# Mutational analysis of an antibody Fv against a RelE/ParE family toxin

The target is a type II toxin-antitoxin system RelE/ParE family toxin from Fastidiosibacteraceae.

Target sequence: MWEIKQTKEFESWYDELTEEKAIAITKKILVIEKIGNLATLKQGSKSLKKGLFELRDKEYGLRAYYCFHGAQIVLLLNGGDKNTKKQQEKDIKKARELLENIKRGYYEQAEVKQF

Starting heavy chain (HC) and light chain (LC), each numbered sequentially: VH: DVQLQESGPSLVKPSQTLSLTCSVTGDSITSFEGSWIRKFPGNRLEYMGFVYYDGTTNYNPSLKSRISITRDTSKNQYYLDLNSVTTEDTATYYCANGDEFYWGQGTLVTVSA VL: DIVLTQSPATLSVTPGNSVSLSCRASQSIGLKLHWYQQKSHESPRLLIKYASFLESGIPSRFSGSGSGTDFTLSINSVETEDFGMYFCQQRKDDNYTFGGGTKLEIK

Predicted starting complex, target first:
């Protein structure tokens, strides 16, 4: 079983979702808790290269961006609704910025918490 | 299969420090947060605090002046210190891990003169 | 502090009947509510995460619903092993407070 952590950016996005959208994305996140990196093979997830992953909910057009940290931690970086291509590019760019901060070790506990 | 076990004294005198140890087997505590919860007589649960995998802590504000949660990753253990106890601190103390999915069996601590 | 109020404090039921347990939060917590069961002489057991997601190994007669401030744990056709205490816990802020509990007992 994998430990799921989240950034403040992800938490803020998640907390503003409608109930039905929050339920939909949570269901898929809990699958990652069980199967980790196999989510790219099973469903709803793909590699965006360089350690960044995308979890999609097609029914509500949701996207959650995440990475693996160490052996047993999944870190939720940020998310977005189904939007224009331009907005998706902005969301991915933000996700990569957050990922780079983690790789550089600028990650503090106050900026990351348990999902 | 992760297992947690609380250990420490079952009797502590008022004004002393209550010190408990949580021993974890089956996985490393460097990947999980550890938490302490207590159950008072009358079946009320109180969340006391946790320590993150990186060693930072968060405490229940009502206990913040008296509580310390620490760990030793080389021994795979969490520790609870509660200072200046009174009889109102009599409770069963639990440690928990992995988003409170894993719980120890609990240890009763009685605070009595 | 986020206060969770559970009702009723005690619920007496004949096995085979269904029950609902209430948890109300003093402010909106979205879906960030967990449910635990604690039987006599046992440690608490996580039943439900995020208001409605049943943990692996928990019987399907348990279900959860609600969001915001009002939450319900339902047990369809109560069995004898279900008697004990039930607690809700909020995880909206880092002070993961519990409700006062509901005792489910045999009628």
């Amino acid at each position: 079983m994998w430990e799921i952590k989240q950034t403040k950016e992800f938490e803020s996005w998640y907390d503003e979702l409608t109930e039905e959208k929050a339920i939909a994305i949570t269901k898929k996140i809990l699958v990652i808790e069980k199967i980790g990196n196999l989510a790219t093979l099973k469903q709803g997830s793909k590699s965006l290269k360089k350690g960044l992953f995308e979890l999609r909910d097609k029914e509500y057009g949701l996207r959650a961006y995440y990475c693996f940290h160490g052996a047993q931690i999944v870190l939720l970086l940020n998310g977005g609704d189904k939007n224009t291509k331009k907005q998706q590019e902005k969301d991915i760019k933000k996700a990569r910025e957050l990922l780079e901060n983690i790789k550089r070790g600028y990650y503090e506990q106050a900026e990351v918490k348990q999902f | 299969d992760v297992q947690l076990q609380e250990s420490g004294p079952s009797l502590v005198k008022p004004s002393q420090t209550l010190s408990l140890t949580c021993s974890v087997t089956g996985d490393s505590i460097t990947s999980f947060e550890g938490s302490w919860i207590r159950k008072f007589p009358g079946n009320r649960l109180e969340y006391m605090g946790f320590v993150y995998y990186d060693g930072t802590t968060n405490y229940n504000p009502s206990l913040k002046s008296r509580i310390s949660i620490t760990r030793d990753t080389s021994k795979n253990q969490y520790y609870l210190d509660l200072n200046s106890v009174t009889t109102e601190d009599t409770a069963t103390y639990y440690c928990a891990n992995g988003d409170e999915f894993y719980w120890g069996q609990g240890t009763l601590v009685t605070v009595s003169a | 502090d986020i206060v969770l109020t559970q009702s009723p404090a005690t619920l007496s039921v004949t096995p085979g009947n269904s029950v609902s347990l209430s948890c109300r939060a003093s402010q909106s917590i979205g879906l960030k509510l967990h449910w635990y069961q604690q039987k006599s002489h046992e440690s608490p057991r996580l039943l439900i995460k995020y208001a409605s997601f049943l943990e692996s190994g928990i019987p399907s007669r348990f279900s959860g619903s609600g969001s915001g401030t009002d939450f319900t744990l339902s047990i369809n056709s109560v069995e004898t092993e279900d008697f004990g205490m039930y607690f809700c816990q909020q995880r909206k802020d880092d002070n993961y407070t519990f409700g006062g509990g509901t005792k489910l007992e045999i009628k």

All structures and binding effects described here come from computation rather than experiment.

## 1. LC L31->T and LC Y96->E

With LC L31->T and LC Y96->E, predicted binding is much weaker than for the starting design, which remains the reference. LC L31 in CDR-L1 rests against target helix residues A22 and I23, while LC Y96 in CDR-L3 grazes target Q114. The variant cannot be placed reliably, so its contacts are unknown. Threonine may cover the nonpolar patch poorly, but the new glutamate could also be responsible.

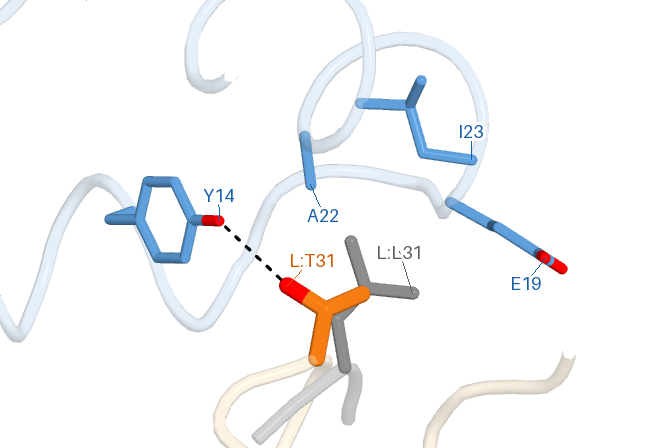
LC L31->T is shown with the old side chain in gray, the new one in orange, and target Y14, E19, A22 and I23 in blue. Here and below, any dashes link polar atoms that lie close in one sampled model; only those that persist from model to model count as bonds in the text.

## 2. HC Y53->Q and LC L31->K

Combining HC Y53->Q with LC L31->K is predicted to weaken binding greatly, and neither is kept. In the reference, HC Y53 in CDR-H2 lies against target K5 and I73. No dependable pose emerges for the variant. Removing the ring and putting a charge beside target A22 and I23 are both plausible costs.

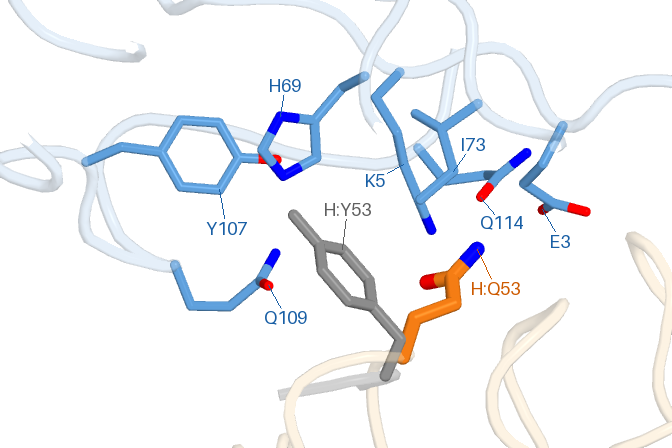
HC Y53->Q is shown near target K5 and I73, with the variant superimposed on the earlier design's pose.

## 3. HC I29->R and LC S56->D

For HC I29->R with LC S56->D, predicted binding is stronger, and this variant becomes the reference. HC I29 in CDR-H1 has no persistent target contact, whereas the arginine hydrogen-bonds through its backbone to target Q72. In CDR-L2, the serine's hydrogen bond to target K34 becomes a salt bridge from the aspartate. These gains apparently outweigh the lost packing of HC F32 against target E3 and of HC Y53 against target K5 and I73, although each mutation's share is unresolved.

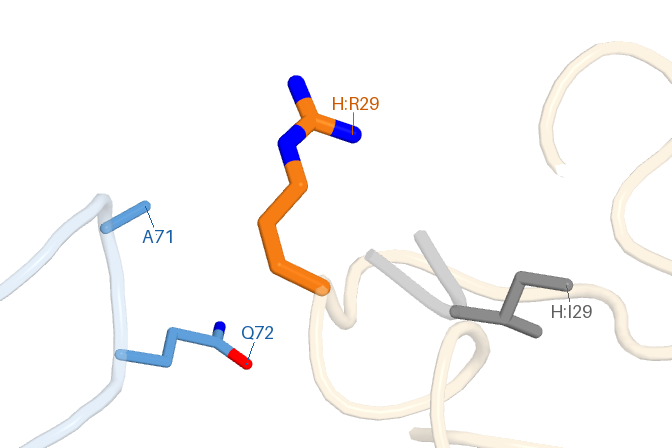
HC I29->R is shown beside target A71 and Q72, with the old binder superimposed on the new pose.

## 4. LC Y50->W and LC D56->G

The pair LC Y50->W and LC D56->G is predicted to weaken binding sharply and is discarded. LC Y50 sits against target T26, L30 and F115 and hydrogen-bonds to the backbone of that phenylalanine. The variant's placement is uncertain. Tryptophan is bulkier and lacks the tyrosine hydroxyl, and glycine cannot form the salt bridge to target K34, so either could undermine the CDR-L2 contacts.

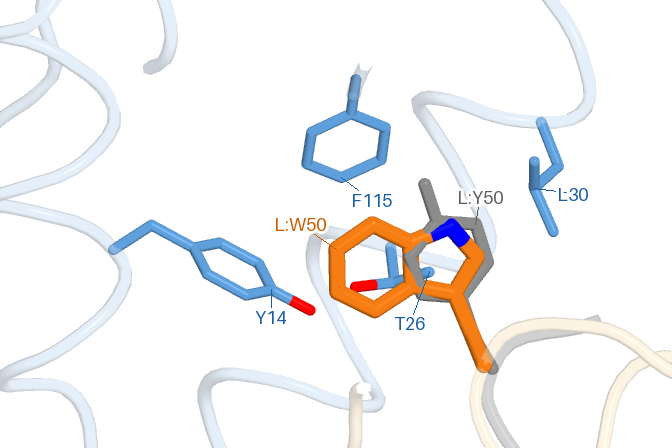
LC Y50->W appears with target Y14, T26, L30 and F115.

## 5. HC F50->N

HC F50->N alone gives weaker predicted binding, so phenylalanine stays. This CDR-H2 ring only brushes target Q114, and asparagine makes no lasting target contact. The loss of so light a contact is an incomplete explanation, and the ring may also support neighboring binder residues.

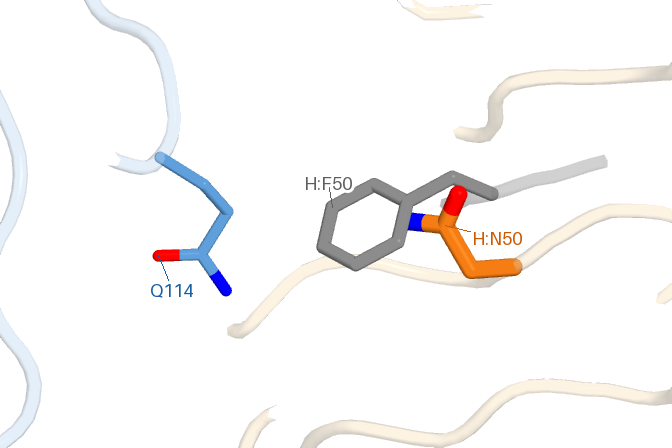
HC F50->N is drawn next to target Q114.

## 6. HC R29->Y and LC K49->N

When HC R29->Y accompanies LC K49->N, predicted binding is far weaker, and the reference stands. The HC R29 backbone bonds to target Q72, and framework residue LC K49 forms a salt bridge with target E33. The variant has no trustworthy bound structure. Tyrosine could in principle keep a backbone bond, whereas asparagine cannot keep an ion pair, which casts suspicion on the LC mutation without isolating it.

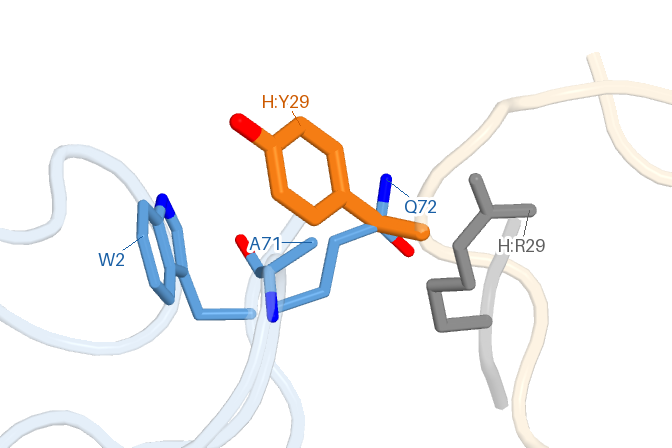
HC R29->Y is shown near target W2, A71 and Q72, with the variant overlaid on the earlier design's pose.

## 7. HC S28->G

HC S28->G leaves predicted binding essentially unchanged and is not adopted. The CDR-H1 serine hydrogen-bonds to target Q72, while glycine has no consistent partner. That bond seems to contribute little, perhaps because water satisfies the same polar groups about as well.

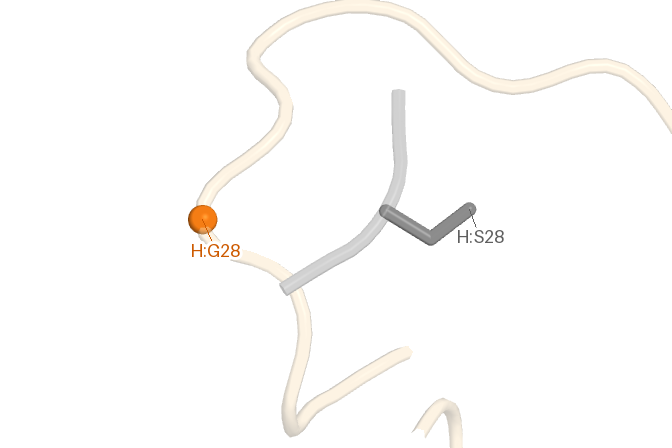
HC S28->G is shown with the old binder overlaid on the new pose and no target residue near enough to draw.

## 8. HC Y53->I

After HC Y53->I, predicted binding is about the same, and tyrosine is retained. HC Y53 has had no stable target contact since variant 3, and isoleucine only skims target K5 and I73. The exchange therefore appears to remove little and add little.

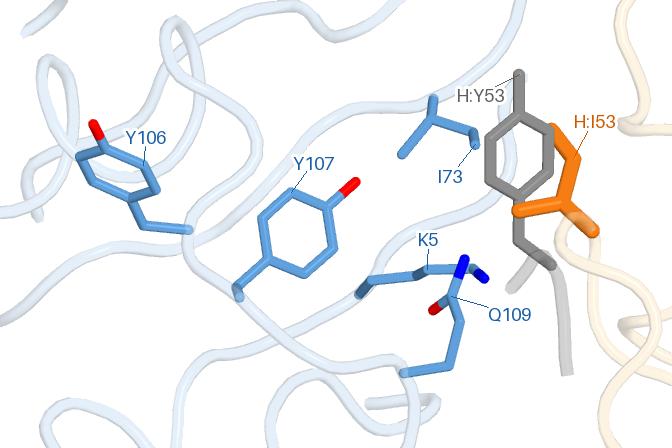
HC Y53->I appears with target K5, I73, Y106, Y107 and Q109.

## 9. HC F50->L and LC K49->S

Together, HC F50->L and LC K49->S are predicted to weaken binding severely, and both are dropped. No reliable pose is obtained. Serine cannot replace the lysine's salt bridge to target E33, and leucine removes the ring beside target Q114. The result agrees with variant 6 on the likely value of LC K49, but variant 5 shows that replacing HC F50 can carry its own cost.

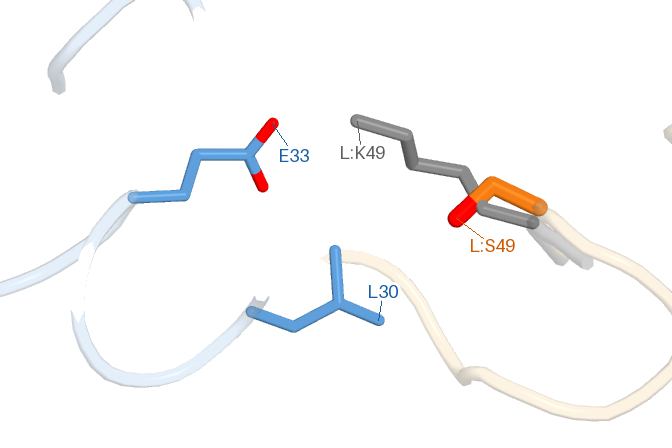
LC K49->S is shown beside target L30 and E33, with the variant placed on the earlier design's pose.

## 10. LC L31->I and LC D93->S

LC L31->I with LC D93->S is predicted to strengthen binding, and both enter the reference. Isoleucine covers target A22 and I23 as leucine does, and neither residue at LC position 93 in CDR-L3 engages the target consistently. LC K32 also loses its salt bridge to target E11, so the contacts do not explain the gain. A closer nonpolar fit or the removal of negative charge are possibilities.

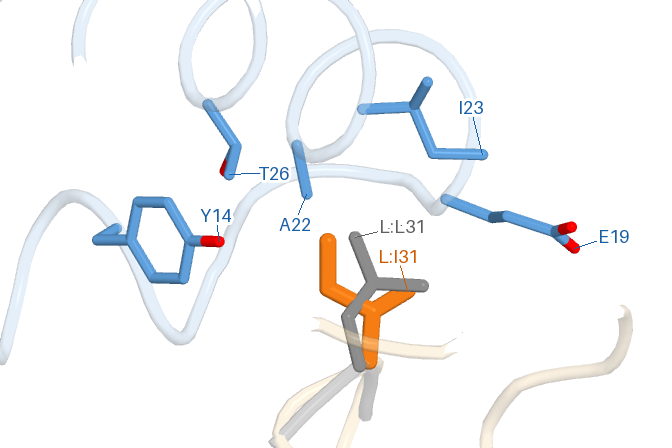
LC L31->I is drawn with target Y14, E19, A22, I23 and T26.

## 11. HC F101->Y

HC F101->Y has no appreciable effect on predicted binding and is not carried forward. The CDR-H3 phenylalanine has no regular target contact, whereas tyrosine leans against target M1, and HC R29 gains a hydrogen bond to that residue's backbone. Chain termini are often mobile, which may limit the value of these contacts.

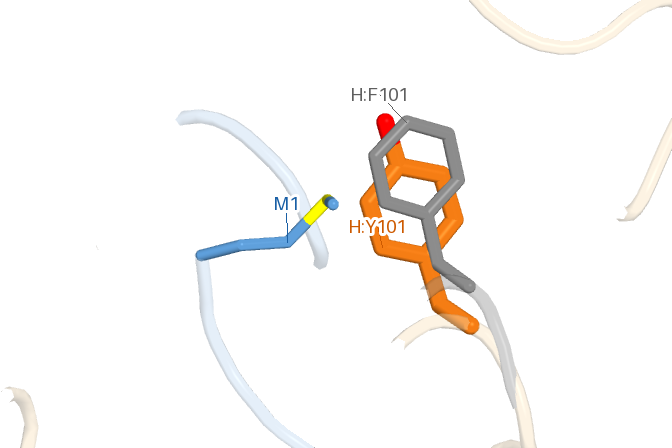
HC F101->Y is shown next to target M1.

## 12. HC D99->N

With HC D99->N, predicted binding is stronger, making this variant the reference. The CDR-H3 aspartate lies close to target E3 and E33, which share its negative charge. Asparagine is similar in size but neutral, and makes only glancing contact with target W2, E3, E33 and Q114. The gain belongs to this single mutation and most likely reflects relief of electrostatic repulsion.

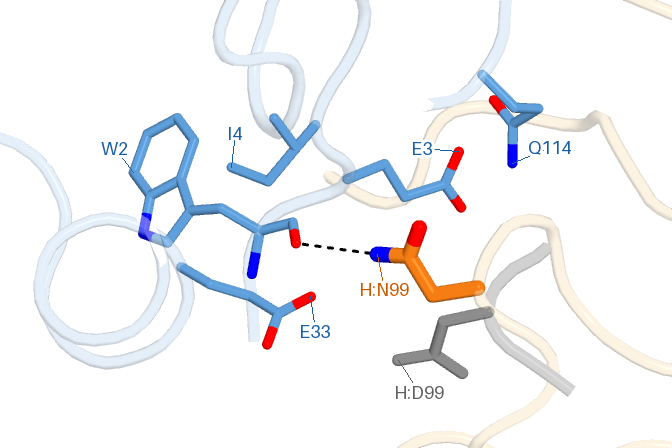
HC D99->N appears among target W2, E3, I4, E33 and Q114.

## 13. HC T56->D and LC R91->K

Introducing HC T56->D and LC R91->K makes predicted binding much weaker, so the reference is unchanged. HC T56 has no sustained contact in the reference, while aspartate brushes target E108 and Q109, bringing a negative charge toward an acidic residue. LC R91 lightly meets target Q114 and F115, but lysine reaches only the former. Repulsion or loss of the broad guanidinium group may contribute, though these faint contacts hardly account for so large an effect.

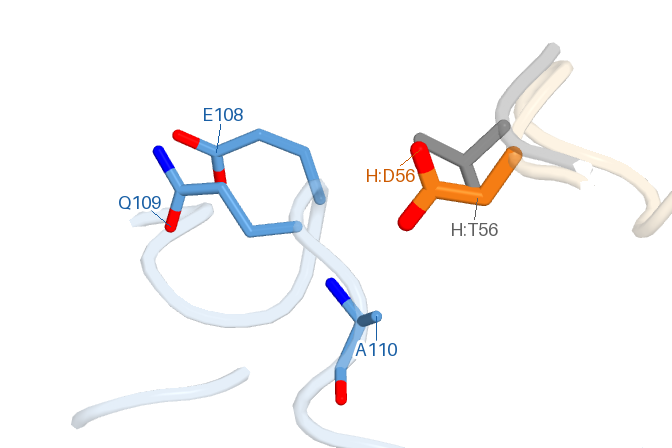
HC T56->D is drawn with target E108, Q109 and A110.

## 14. HC E33->S and HC Y52->D

The variant carrying HC E33->S and HC Y52->D roughly matches the reference in predicted binding and is set aside. HC E33 forms a salt bridge with target K5 but sits near the like charge of target E3. Serine instead hydrogen-bonds to target E3 through both backbone and side chain. At HC position 52, aspartate trades light contacts with target K5, V112, K113 and Q114 for a salt bridge to target K5, and itself approaches target E3. Both the attraction and the repulsion appear simply to move to another position.

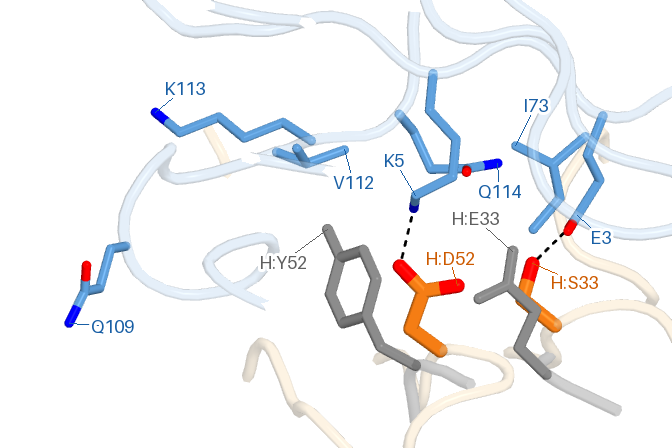
HC Y52->D and HC E33->S are shown with target residues including E3, K5 and Q114.

## 15. HC Y52->D and HC F101->Y

Pairing HC Y52->D with HC F101->Y yields little change in predicted binding, and neither is retained. Aspartate again replaces the tyrosine's light contacts with a salt bridge to target K5. HC F101 now just reaches target M1, whereas tyrosine lies against target M1 and E33 and hydrogen-bonds to the latter. The cost of stripping water from these polar groups may offset the added interactions.

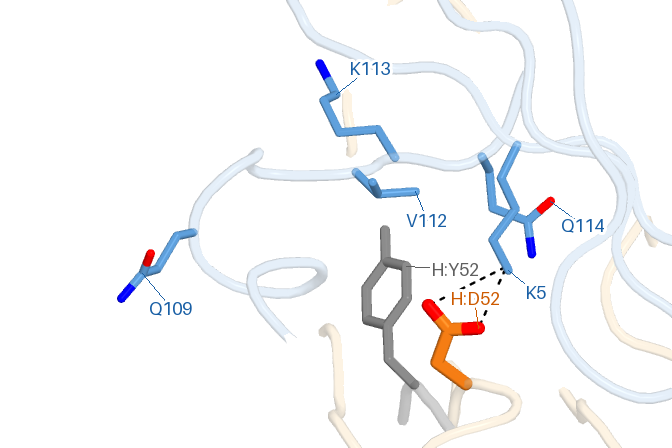
HC Y52->D appears with target K5, Q109, V112, K113 and Q114.

## 16. HC F101->I and LC D56->R

HC F101->I plus LC D56->R is predicted to weaken binding, and the reference is kept. Isoleucine loses the ring's slight contact with target M1. Arginine gives up the salt bridge to target K34 and merely grazes target M1. Elsewhere, HC E33 gains a hydrogen bond to target Q114 while the HC G98 backbone loses its own. Charge reversal at the partner of target K34 is a plausible cause, consistent with variants 3 and 4, but it is not tested alone.

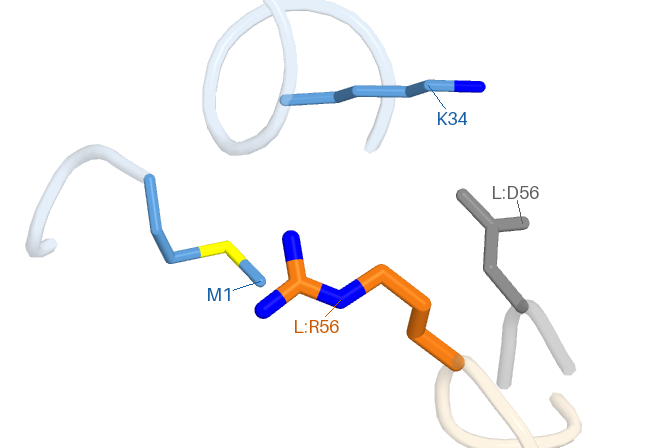
LC D56->R is drawn with target M1 and K34.

## Final design

The best design overall is variant 12, whose predicted binding is far stronger than that of the starting design and whose interface is modelled with confidence. It carries HC I29->R, HC D99->N, LC L31->I, LC S56->D and LC D93->S.

Final sequences: VH: DVQLQESGPSLVKPSQTLSLTCSVTGDSRTSFEGSWIRKFPGNRLEYMGFVYYDGTTNYNPSLKSRISITRDTSKNQYYLDLNSVTTEDTATYYCANGNEFYWGQGTLVTVSA VL: DIVLTQSPATLSVTPGNSVSLSCRASQSIGIKLHWYQQKSHESPRLLIKYASFLEDGIPSRFSGSGSGTDFTLSINSVETEDFGMYFCQQRKSDNYTFGGGTKLEIK

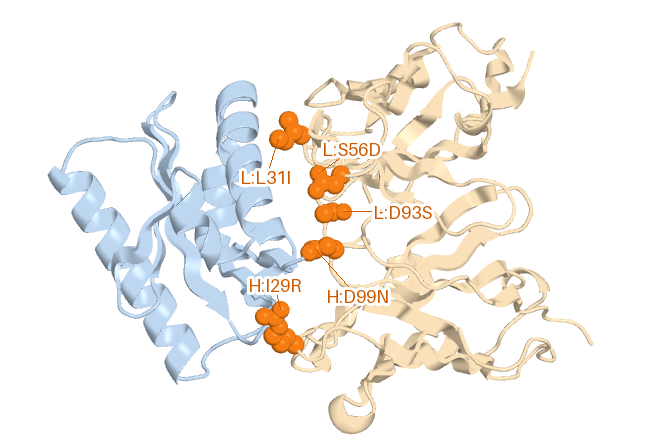
The whole final complex is shown with the target in pale blue, the binder in pale orange, and side chains that differ from the start as orange spheres.

## What the predictions favor

Against the target's helices, the predictions favor a nonpolar LC surface bordered by complementary charges. Aliphatic LC I31 covers target A22 and I23, aromatic LC F53 spans target I23, T26, K27 and L30, and LC Y50 combines ring packing with a hydrogen bond to the target F115 backbone. Around them, basic LC K32 and LC K49 pair with target D15 and E33, acidic LC D56 pairs with target K34, and LC S67 hydrogen-bonds to target E19. These preferences rest on modelled contacts and paired mutations, so individual contributions remain uncertain.

On the HC, single mutations give clearer guidance: neutral asparagine is favored over aspartate at position 99, near target E3 and E33, and phenylalanine over asparagine at position 50, beside target Q114. HC R29 rests against target A71 and Q72, HC E33 pairs with target K5, and the HC G98 backbone bonds to target Q114.

The predictions disfavor variants that put polar residues at LC position 31, replace LC Y50, remove the charge of LC K49 or LC D56, or combine HC T56->D with LC R91->K. Extra contacts to target M1 or another acid beside target K5 bring no evident gain. Overall, they favor preserving the helix packing and the charge pairs with target E33 and K34 while keeping unpaired negative charge away from the target's glutamates.